# Fitting a nanobody to the helices of a Flavobacterium DUF4296 protein

A lysine next to a tyrosine stood out in this site on the DUF4296 domain-containing protein from Flavobacterium, because both CDR1 and CDR3 of the starting nanobody reached it. Around it lay a mostly helical surface with acidic, basic and hydrophobic patches. All structures and effects described here were computed, and none was measured in an experiment.

Target sequence: MKKFIAIGLLLLFVSCRQGNAVEKPGKLIEREKMADILYDLSLLQAIRSQSPNTLRDENVDPQQYIYKKYAIDSITLAQNHKYYASKLEEYAKIQEEVKARVQARIKENEPKKDIKK

Starting nanobody: QVQLVESGGGLVQTGDSLRLSCAASGRILLISFLGWFRQAPGKERELVAAIRLGGGKTYYADFAKGRFTISRDNAKNMLYLRMSSLKPEDTAVYYCAAINRWPKDNWEEGVEYWGQGTQVTVSS

Computed backbone of the complex, before any changes:
Amino acid sequence: MKKFIAIGLLLLFVSCRQGNAVEKPGKLIEREKMADILYDLSLLQAIRSQSPNTLRDENVDPQQYIYKKYAIDSITLAQNHKYYASKLEEYAKIQEEVKARVQARIKENEPKKDIKK
Amino acid sequence: QVQLVESGGGLVQTGDSLRLSCAASGRILLISFLGWFRQAPGKERELVAAIRLGGGKTYYADFAKGRFTISRDNAKNMLYLRMSSLKPEDTAVYYCAAINRWPKDNWEEGVEYWGQGTQVTVSS
């Protein structure tokens, strides 16, 4: 009974590890640029949730905006995102940086509580 | 869709301080950086300083380090450049800029919007 439980736990760890083998993309996006792309996407999502009229008036498509700004196509972005997401420690650090930067940008845009009349 | 209006330029003496201001209006939410460039007569336009929107990280050209300070008032959408210990070599037209840095490290190539510029003249 305990031996089968231990073998089962080992097989689960092996199965999880098999999902992390991701080839390096042919057009690698450097880390800083990838972080900026993820930041822009997160910021656009936050705007949509908090200020939906802003995106509606400009008719902004987040993916098309990113492709144009960063001069990349959808395949390149998808391959790079999959590649970075497979690097668990590095991806976690990128996501922490992105989250903090989005929160700072949203806070910078908030009106002050002592409202000028 | 972004408007940038500089002010605060003028004639000063060597060693003086001067603060430039830039009023930013329009849709700056998706702009990555605000910054200052300068162009002296007969020279190419060059970055002076930039501030990243979202966290406020700052970047300075080597000649500006220790003498110039970029800052931002978020509530007023104002960008500032405090210049101290001014030299005749700092004589230039100073431009406010809205910048997206990618796809290159060349700051000027990332500029989407320019202000009209303000003249700073430093006499010896």
């Amino acid at each position: 009974m305990k031996k089968f439980i231990a073998i089962g736990l080992l097989l689960l760890f092996v199965s999880c590890r098999q999902g992390n083998a991701v080839e390096k993309p042919g057009k690698l996006i450097e880390r800083e640029k990838m972080a900026d792309i993820l930041y822009d996407l997160s910021l656009l999502q936050a705007i949509r949730s908090q200020s939906p009229n802003t995106l509606r008036d400009e008719n902004v498509d987040p993916q098309q905006y990113i492709y144009k700004k960063y001069a990349i196509d959808s395949i390149t972005l998808a391959q790079n995102h999959k590649y970075y997401a497979s690097k668990l420690e590095e991806y976690a650090k990128i996501q922490e940086e992105v989250k903090a930067r989005v929160q700072a940008r949203i806070k910078e845009n908030e009106p002050k509580k002592d409202i000028k009349k | 869709q972004v408007q940038l209006v500089e002010s605060g330029g003028g004639l000063v003496q060597t060693g003086d301080s001067l603060r430039l201001s830039c009023a930013a209006s329009g849709r700056i939410l998706l702009i990555s950086f605000l910054g200052w460039f300068r162009q002296a007569p007969g020279k190419e336009r060059e970055l002076v300083a930039a501030i990243r929107l979202g966290g406020g990280k700052t970047y300075y050209a080597d000649f500006a380090k220790g003498r110039f300070t970029i800052s931002r008032d978020n509530a007023k959408n104002m960008l500032y450049l405090r210049m101290s210990s001014l030299k005749p070599e700092d004589t230039a037209v100073y431009y406010c800029a809205a910048i997206n840095r990618w796809p290159k490290d060349n700051w000027e190539e990332g500029v989407e919007y320019w202000g009209q510029g303000t003249q700073v003249t430093v006499s010896s």

Numbering runs sequentially along each chain, with no antibody scheme, and that lysine is target Lys69. Substitutions always refer to the binder. Each mutant was built from the current lead and compared with it.

## The CDR loops across the helical face

With p.Arg27Phe + p.Trp102Lys, predicted affinity increased, and this mutant became the current lead. In CDR1, Phe27 replaced a salt bridge to target Glu58 with packing against that residue and target Thr54. In CDR3, Trp102 had lain across target Glu30, Glu32, Lys33, Asp36 and Tyr70, whereas Lys102 formed a salt bridge with Glu32. A lysine plausibly suited this acidic patch, but either substitution could have supplied the gain.

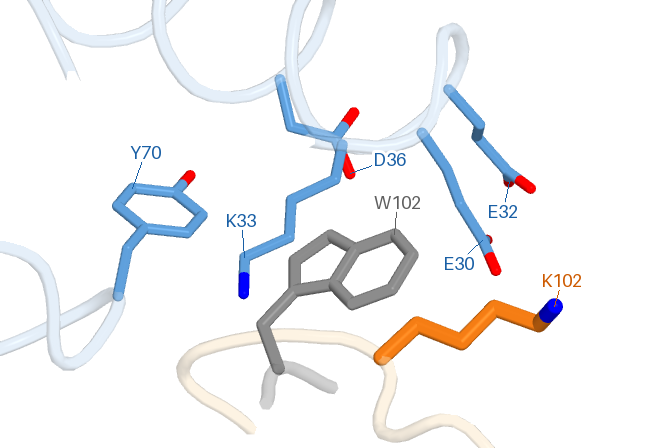
p.Trp102Lys beside target Glu30, Glu32, Lys33, Asp36 and Tyr70, with the old side chain in gray, the new one in orange and target residues in blue. Dashes in these pictures mark polar contacts in a single prediction; the text follows the consensus of the predictions, so the two can differ.

The mutant p.Ile28Arg + p.Leu53His ranked far worse. Arg28 kept the backbone hydrogen bond to target Arg105, and His53 in CDR2 still touched target Arg101 and Arg105. Binder Leu30 lost contact with target Leu43, but the contacts hardly explained so large a drop.

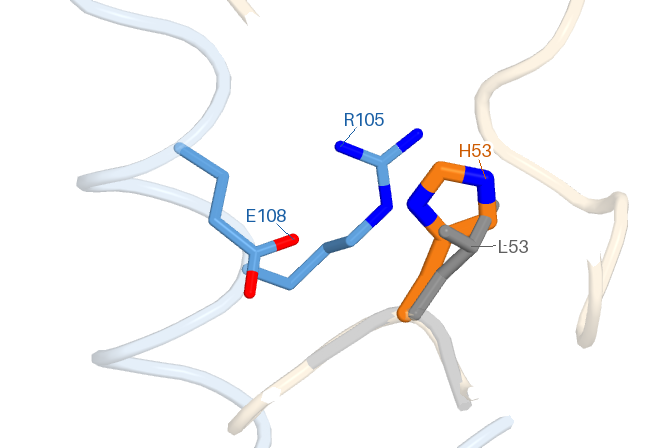
p.Leu53His near target Arg105 and Glu108.

For p.Gly54Glu + p.Arg101Glu, the predicted effect was strongly negative. Glu54 gained a salt bridge to target Arg101 but lost the backbone hydrogen bond that glycine had made to target Glu108. In CDR3, binder Arg101 had bonded to the backbone of target Lys69 and packed against Lys69 and Tyr70, while glutamate kept only the Tyr70 contact. The new ion pair apparently did not make up for these losses.

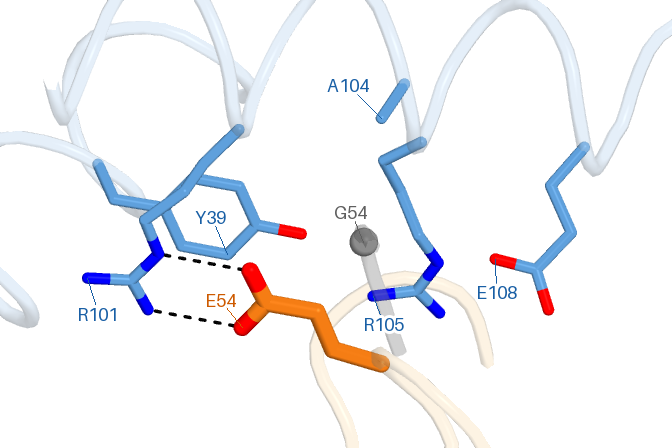
p.Gly54Glu among target Tyr39, Arg101, Ala104, Arg105 and Glu108.

Next came p.Phe27Arg + p.Asn100Leu + p.Arg101Ser, which was far inferior by the score. The restored Arg27 found no stable partner. Leu100 still leaned on target Lys69 but lacked its backbone hydrogen bond, and the short Ser101 only grazed target Tyr70, so CDR1 and CDR3 both lost contacts.

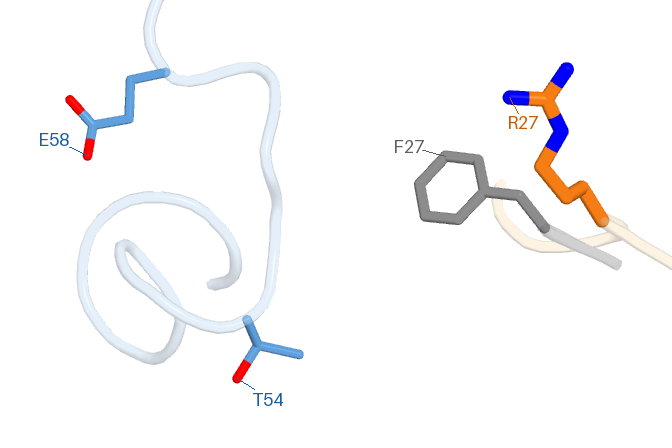
p.Phe27Arg beside target Thr54 and Glu58.

Predicted affinity decreased sharply with p.Leu29Asn + p.Asn100Leu + p.Arg101Tyr. Asn29 bonded through its backbone to target Arg105 and stayed against target Ile47, probably a poor neighbour for a polar amide, but lost target Asn109. Leu100 preserved the Lys69 contacts this time, while Tyr101 only brushed target Lys69 and Tyr70.

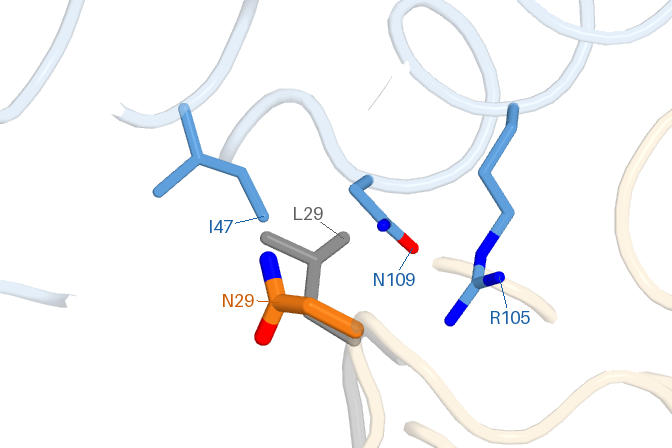
p.Leu29Asn with target Ile47, Arg105 and Asn109.

The CDR2 pair p.Gly54Leu + p.Gly56Phe ranked much worse, and no reliable bound arrangement emerged. Both glycines had sat by target Glu108, with Gly54 hydrogen-bonded to it. Bulky side chains may have crowded the helix or disfavoured a turn that glycine adopts easily.

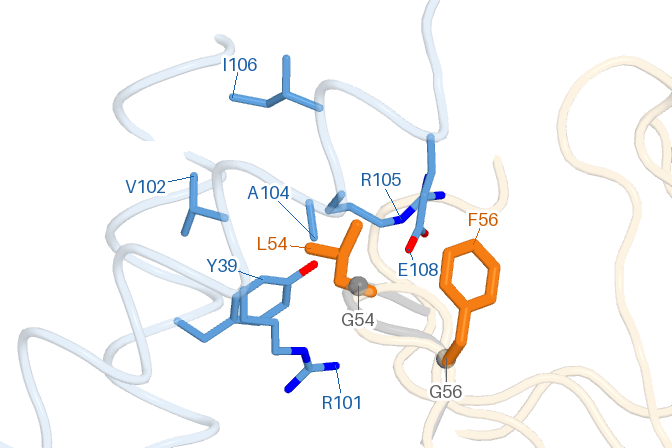
p.Gly54Leu + p.Gly56Phe overlaid on the earlier design's pose, near target Tyr39, Arg101, Arg105 and Glu108.

Within CDR1, p.Phe27Arg + p.Leu30Ile + p.Ser32Ala had a large negative predicted effect. Leu30 had nestled against target Leu43, Leu44 and Tyr65, with a backbone bond to Tyr65. Isoleucine made only glancing contacts, perhaps because it branches closer to the backbone. Ala32 lacked the hydroxyl that had bonded to target Lys69, and Arg27 merely skimmed target Asp57 and Glu58.

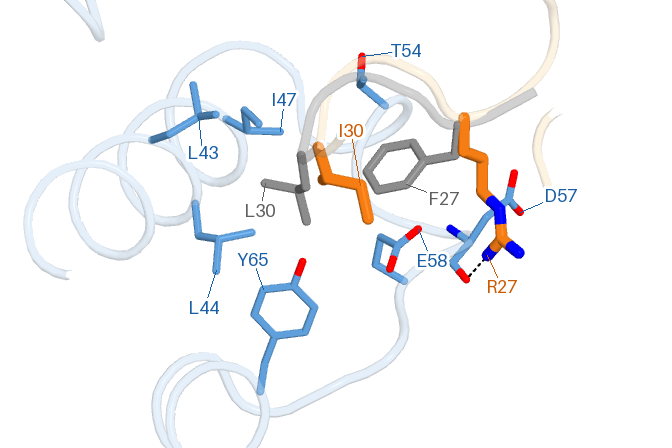
p.Leu30Ile and p.Phe27Arg with target Leu43, Leu44, Ile47, Thr54, Glu58 and Tyr65.

## Around target Asp36 and Lys69

The mutant p.Phe33Tyr + p.Asn100Asp + p.Glu112Ala was superior by the score and took over as the current lead. Phe33 in CDR1 had made no lasting contact, but tyrosine's added hydroxyl reached target Asp36. Asp100 kept asparagine's contacts with target Lys69 and placed a complementary charge nearby, while position 112 stayed off the target. Binder Tyr59 also gained a hydrogen bond to target Glu32, and binder Lys104 met target Glu30. The Tyr33 bond was an appealing explanation, though it was never isolated.

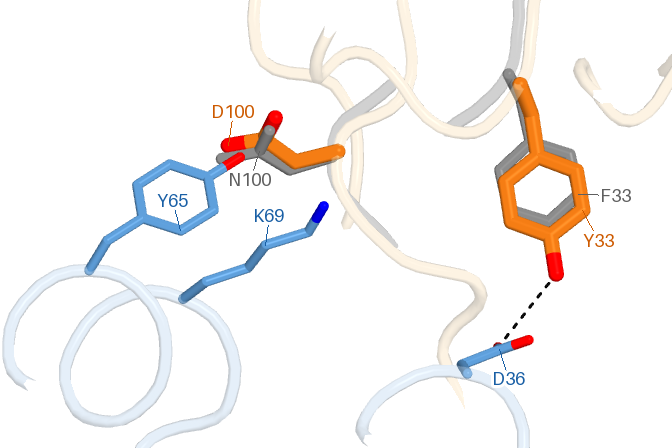
p.Asn100Asp and p.Phe33Tyr near target Asp36, Tyr65 and Lys69.

After p.Gly56Arg + p.Asp100Trp, predicted affinity fell steeply. Arg56 found no partner, and Trp100 retained the contacts with target Lys69 without the negative charge. The backbone bonds from binder Leu30 to target Lys69 and from binder Ser32 to target Arg101 disappeared, suggesting that the added bulk had shifted CDR1.

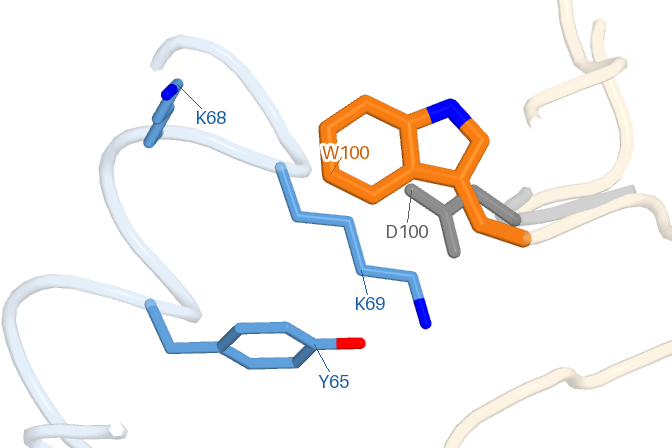
p.Asp100Trp beside target Tyr65, Lys68 and Lys69.

The combination p.Ser32Ala + p.Arg101Ser + p.Lys102Tyr ranked worse. Ala32 lost serine's hydrogen bonds to target Lys69 and Arg101, Ser101 no longer held the target, and Tyr102 touched target Glu32 without a salt bridge. The bond from binder Tyr33 to target Asp36 went too, so the cost may have been spread across this polar network.

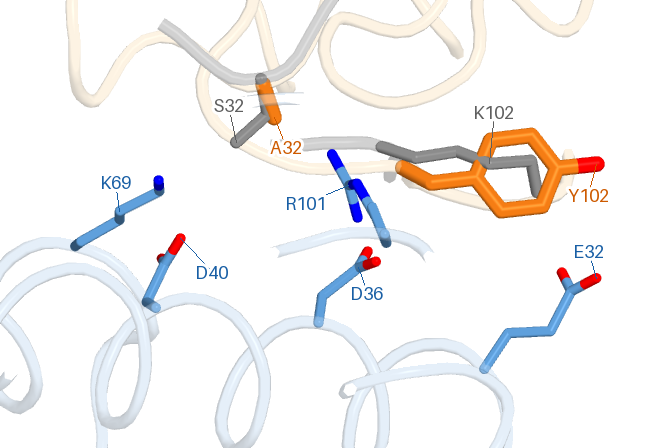
p.Ser32Ala and p.Lys102Tyr with target Glu32, Asp36, Asp40, Lys69 and Arg101.

For p.Phe27Met + p.Arg101Pro + p.Lys104Arg, the predicted effect was negative. Met27 kept target Glu58 but lost Thr54, and Arg104 gave up lysine's salt bridge to target Glu30. Pro101 still packed against target Lys69 and Tyr70 but could not donate a hydrogen bond. Binder Asp100 gained a salt bridge to Lys69, yet binder Leu30 lost its backbone bonds.

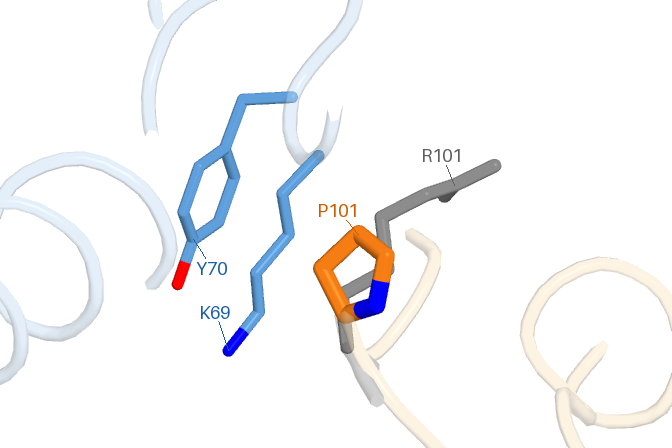
p.Arg101Pro against target Lys69 and Tyr70.

The mutant p.Ile28Leu + p.Tyr59Asn + p.Arg101Pro was markedly inferior by the score. Leu28 preserved the backbone bond to target Arg105, but the shorter Asn59 in CDR2 no longer reached target Glu32. Pro101 packed as before, again accompanied by the Asp100 salt bridge, while binder Tyr33 let go of target Asp36. Packing alone seemed a poor replacement for what arginine had offered.

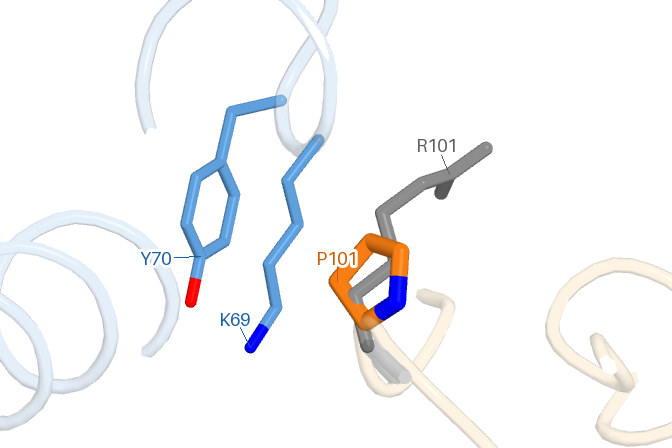
p.Arg101Pro with target Lys69 and Tyr70 in this mutant.

## The hydrophobic patch and its polar rim

With p.Leu30Pro + p.Asp100Pro, the design ranked far worse and could not be placed on the target with confidence. Both original residues had made backbone hydrogen bonds to target Lys69, and Leu30 had also packed against target Leu44, Val60 and Tyr65. Proline restricts the backbone and lacks an amide hydrogen, which may have disrupted either loop.

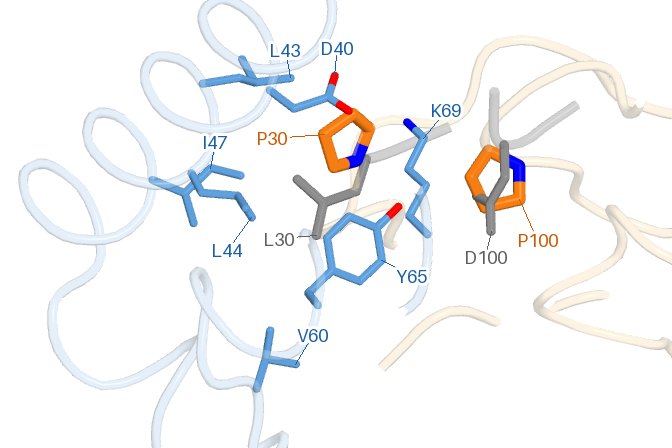
p.Leu30Pro and p.Asp100Pro with target Leu43, Leu44, Val60, Tyr65 and Lys69.

Predicted affinity decreased greatly for p.Phe27Trp + p.Leu29Phe + p.Ser32Phe. The rings touched more of the target: Trp27 added Ile47, Leu55 and Val60, and Phe29 added Leu43. However, Phe32 exchanged serine's hydrogen bonds for packing against target Asp36, Tyr39 and Asp40, and binder Leu30 and Tyr33 lost hydrogen bonds as well. A nonpolar ring beside those carboxylates was probably costly.

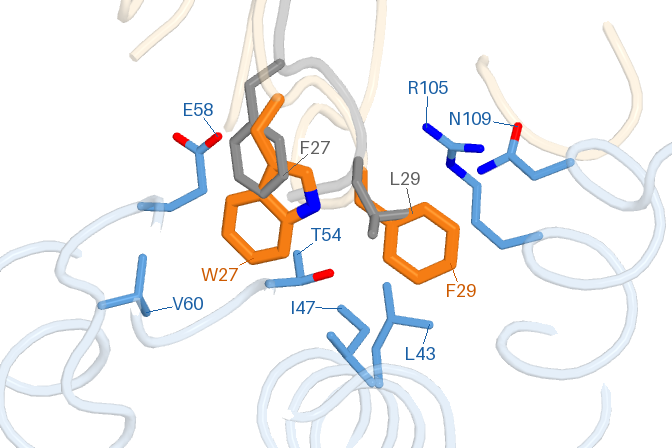
p.Phe27Trp and p.Leu29Phe among target Leu43, Ile47, Thr54, Glu58, Val60, Arg105 and Asn109.

The mutant p.Ile31Thr + p.Lys102Gly + p.Lys104Pro ranked better and became the current lead. Thr31, like isoleucine, only grazed target Arg105. Gly102 gave up the salt bridge to target Glu32, and Pro104 rested on target Glu30 without lysine's ion pair. Binder Tyr59 and Asp100 lost hydrogen bonds, but binder Asp105 gained a salt bridge to target Lys33. Glycine and proline may have reshaped CDR3 favourably, and neither lysine was evidently essential.

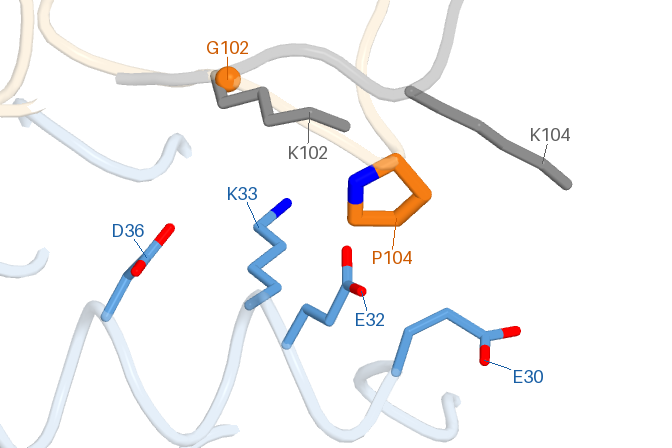
p.Lys104Pro and p.Lys102Gly near target Glu30, Glu32, Lys33 and Asp36.

A strongly negative predicted effect followed p.Ser32Ala + p.Gly54Ser + p.Pro104Gly, which yielded no dependable pose. The substitutions removed the hydroxyl bonded to target Lys69, added a side chain by target Glu108 and took away the ring resting on target Glu30. Their separate costs could not be told apart.

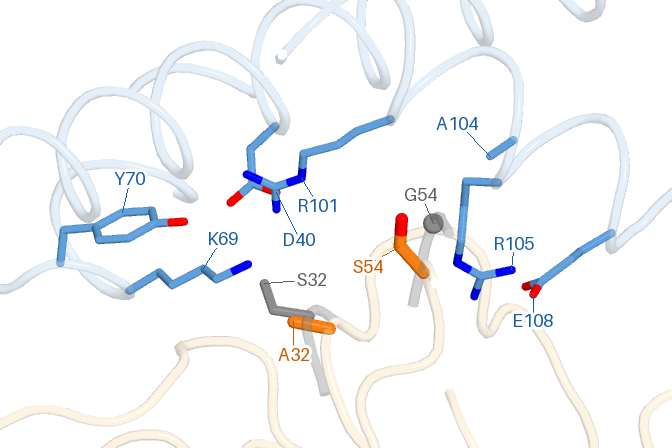
p.Gly54Ser and p.Ser32Ala with target Asp40, Lys69, Arg101, Arg105 and Glu108.

In CDR2, p.Arg52Thr + p.Leu53Glu + p.Gly55Val ranked far worse, also without a trustworthy complex. Removing Arg52 from beside target Arg101 and adding an acid near target Arg105 looked electrostatically sensible. However, Arg52 and Leu53 had packed against those arginines, and a branched valine may have disturbed the backbone bond from position 55 to target Glu108.

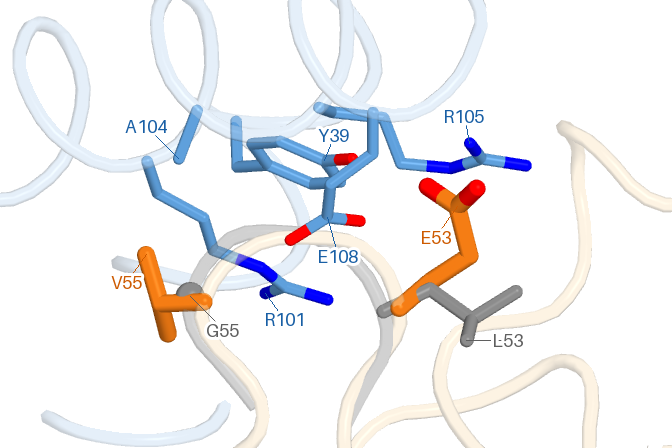
p.Leu53Glu + p.Gly55Val overlaid on the earlier design's pose, near target Tyr39, Arg101, Ala104, Arg105 and Glu108.

## The interface as a whole

The best design carried p.Arg27Phe + p.Ile31Thr + p.Phe33Tyr + p.Asn100Asp + p.Trp102Gly + p.Lys104Pro + p.Glu112Ala. It ranked far better than the starting nanobody, and its interface was predicted with confidence.

Its sequence: QVQLVESGGGLVQTGDSLRLSCAASGFILLTSYLGWFRQAPGKERELVAAIRLGGGKTYYADFAKGRFTISRDNAKNMLYLRMSSLKPEDTAVYYCAAIDRGPPDNWEEGVAYWGQGTQVTVSS

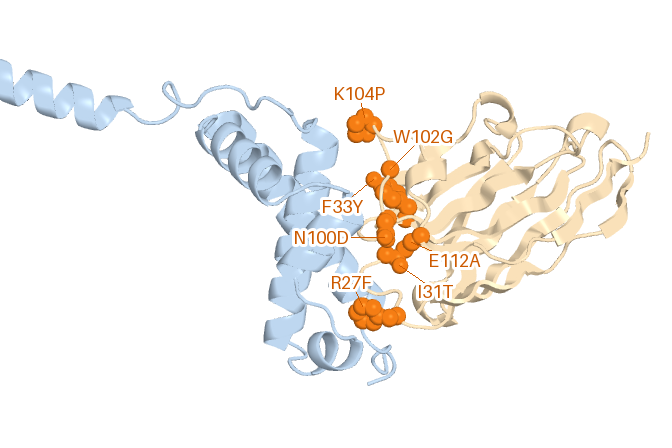
The whole final complex, with the target in pale blue, the binder in pale orange and side chains that differ from the start as orange spheres.

Because substitutions always came in groups, preferences at single positions remained inferences. In CDR1, the predictions favoured Phe27 against target Thr54 and Glu58, Leu29 against target Ile47, and Leu30 in the patch formed by target Leu43, Leu44, Ile47, Val60 and Tyr65. Beside these, they favoured a small hydroxyl side chain at binder position 32 for target Lys69, and Tyr33 for target Asp36.

In CDR2, they favoured keeping Arg52 and Leu53 against the target's arginines, and glycines at 54 to 56 beside target Glu108, which also paired with framework Arg72. In CDR3, they favoured Asp100 and Arg101 at target Lys69 and Tyr70, followed by Gly102, Pro104 and an Asp105 paired with target Lys33.

The changes to avoid, going by the predictions, were side chains on the CDR2 glycines, wholesale enlargement of CDR1, and replacement of binder Leu30, Ser32 or Arg101. Extra packing or a new salt bridge tended not to pay when the existing hydrogen bonds around target Lys69 and Glu108 were lost.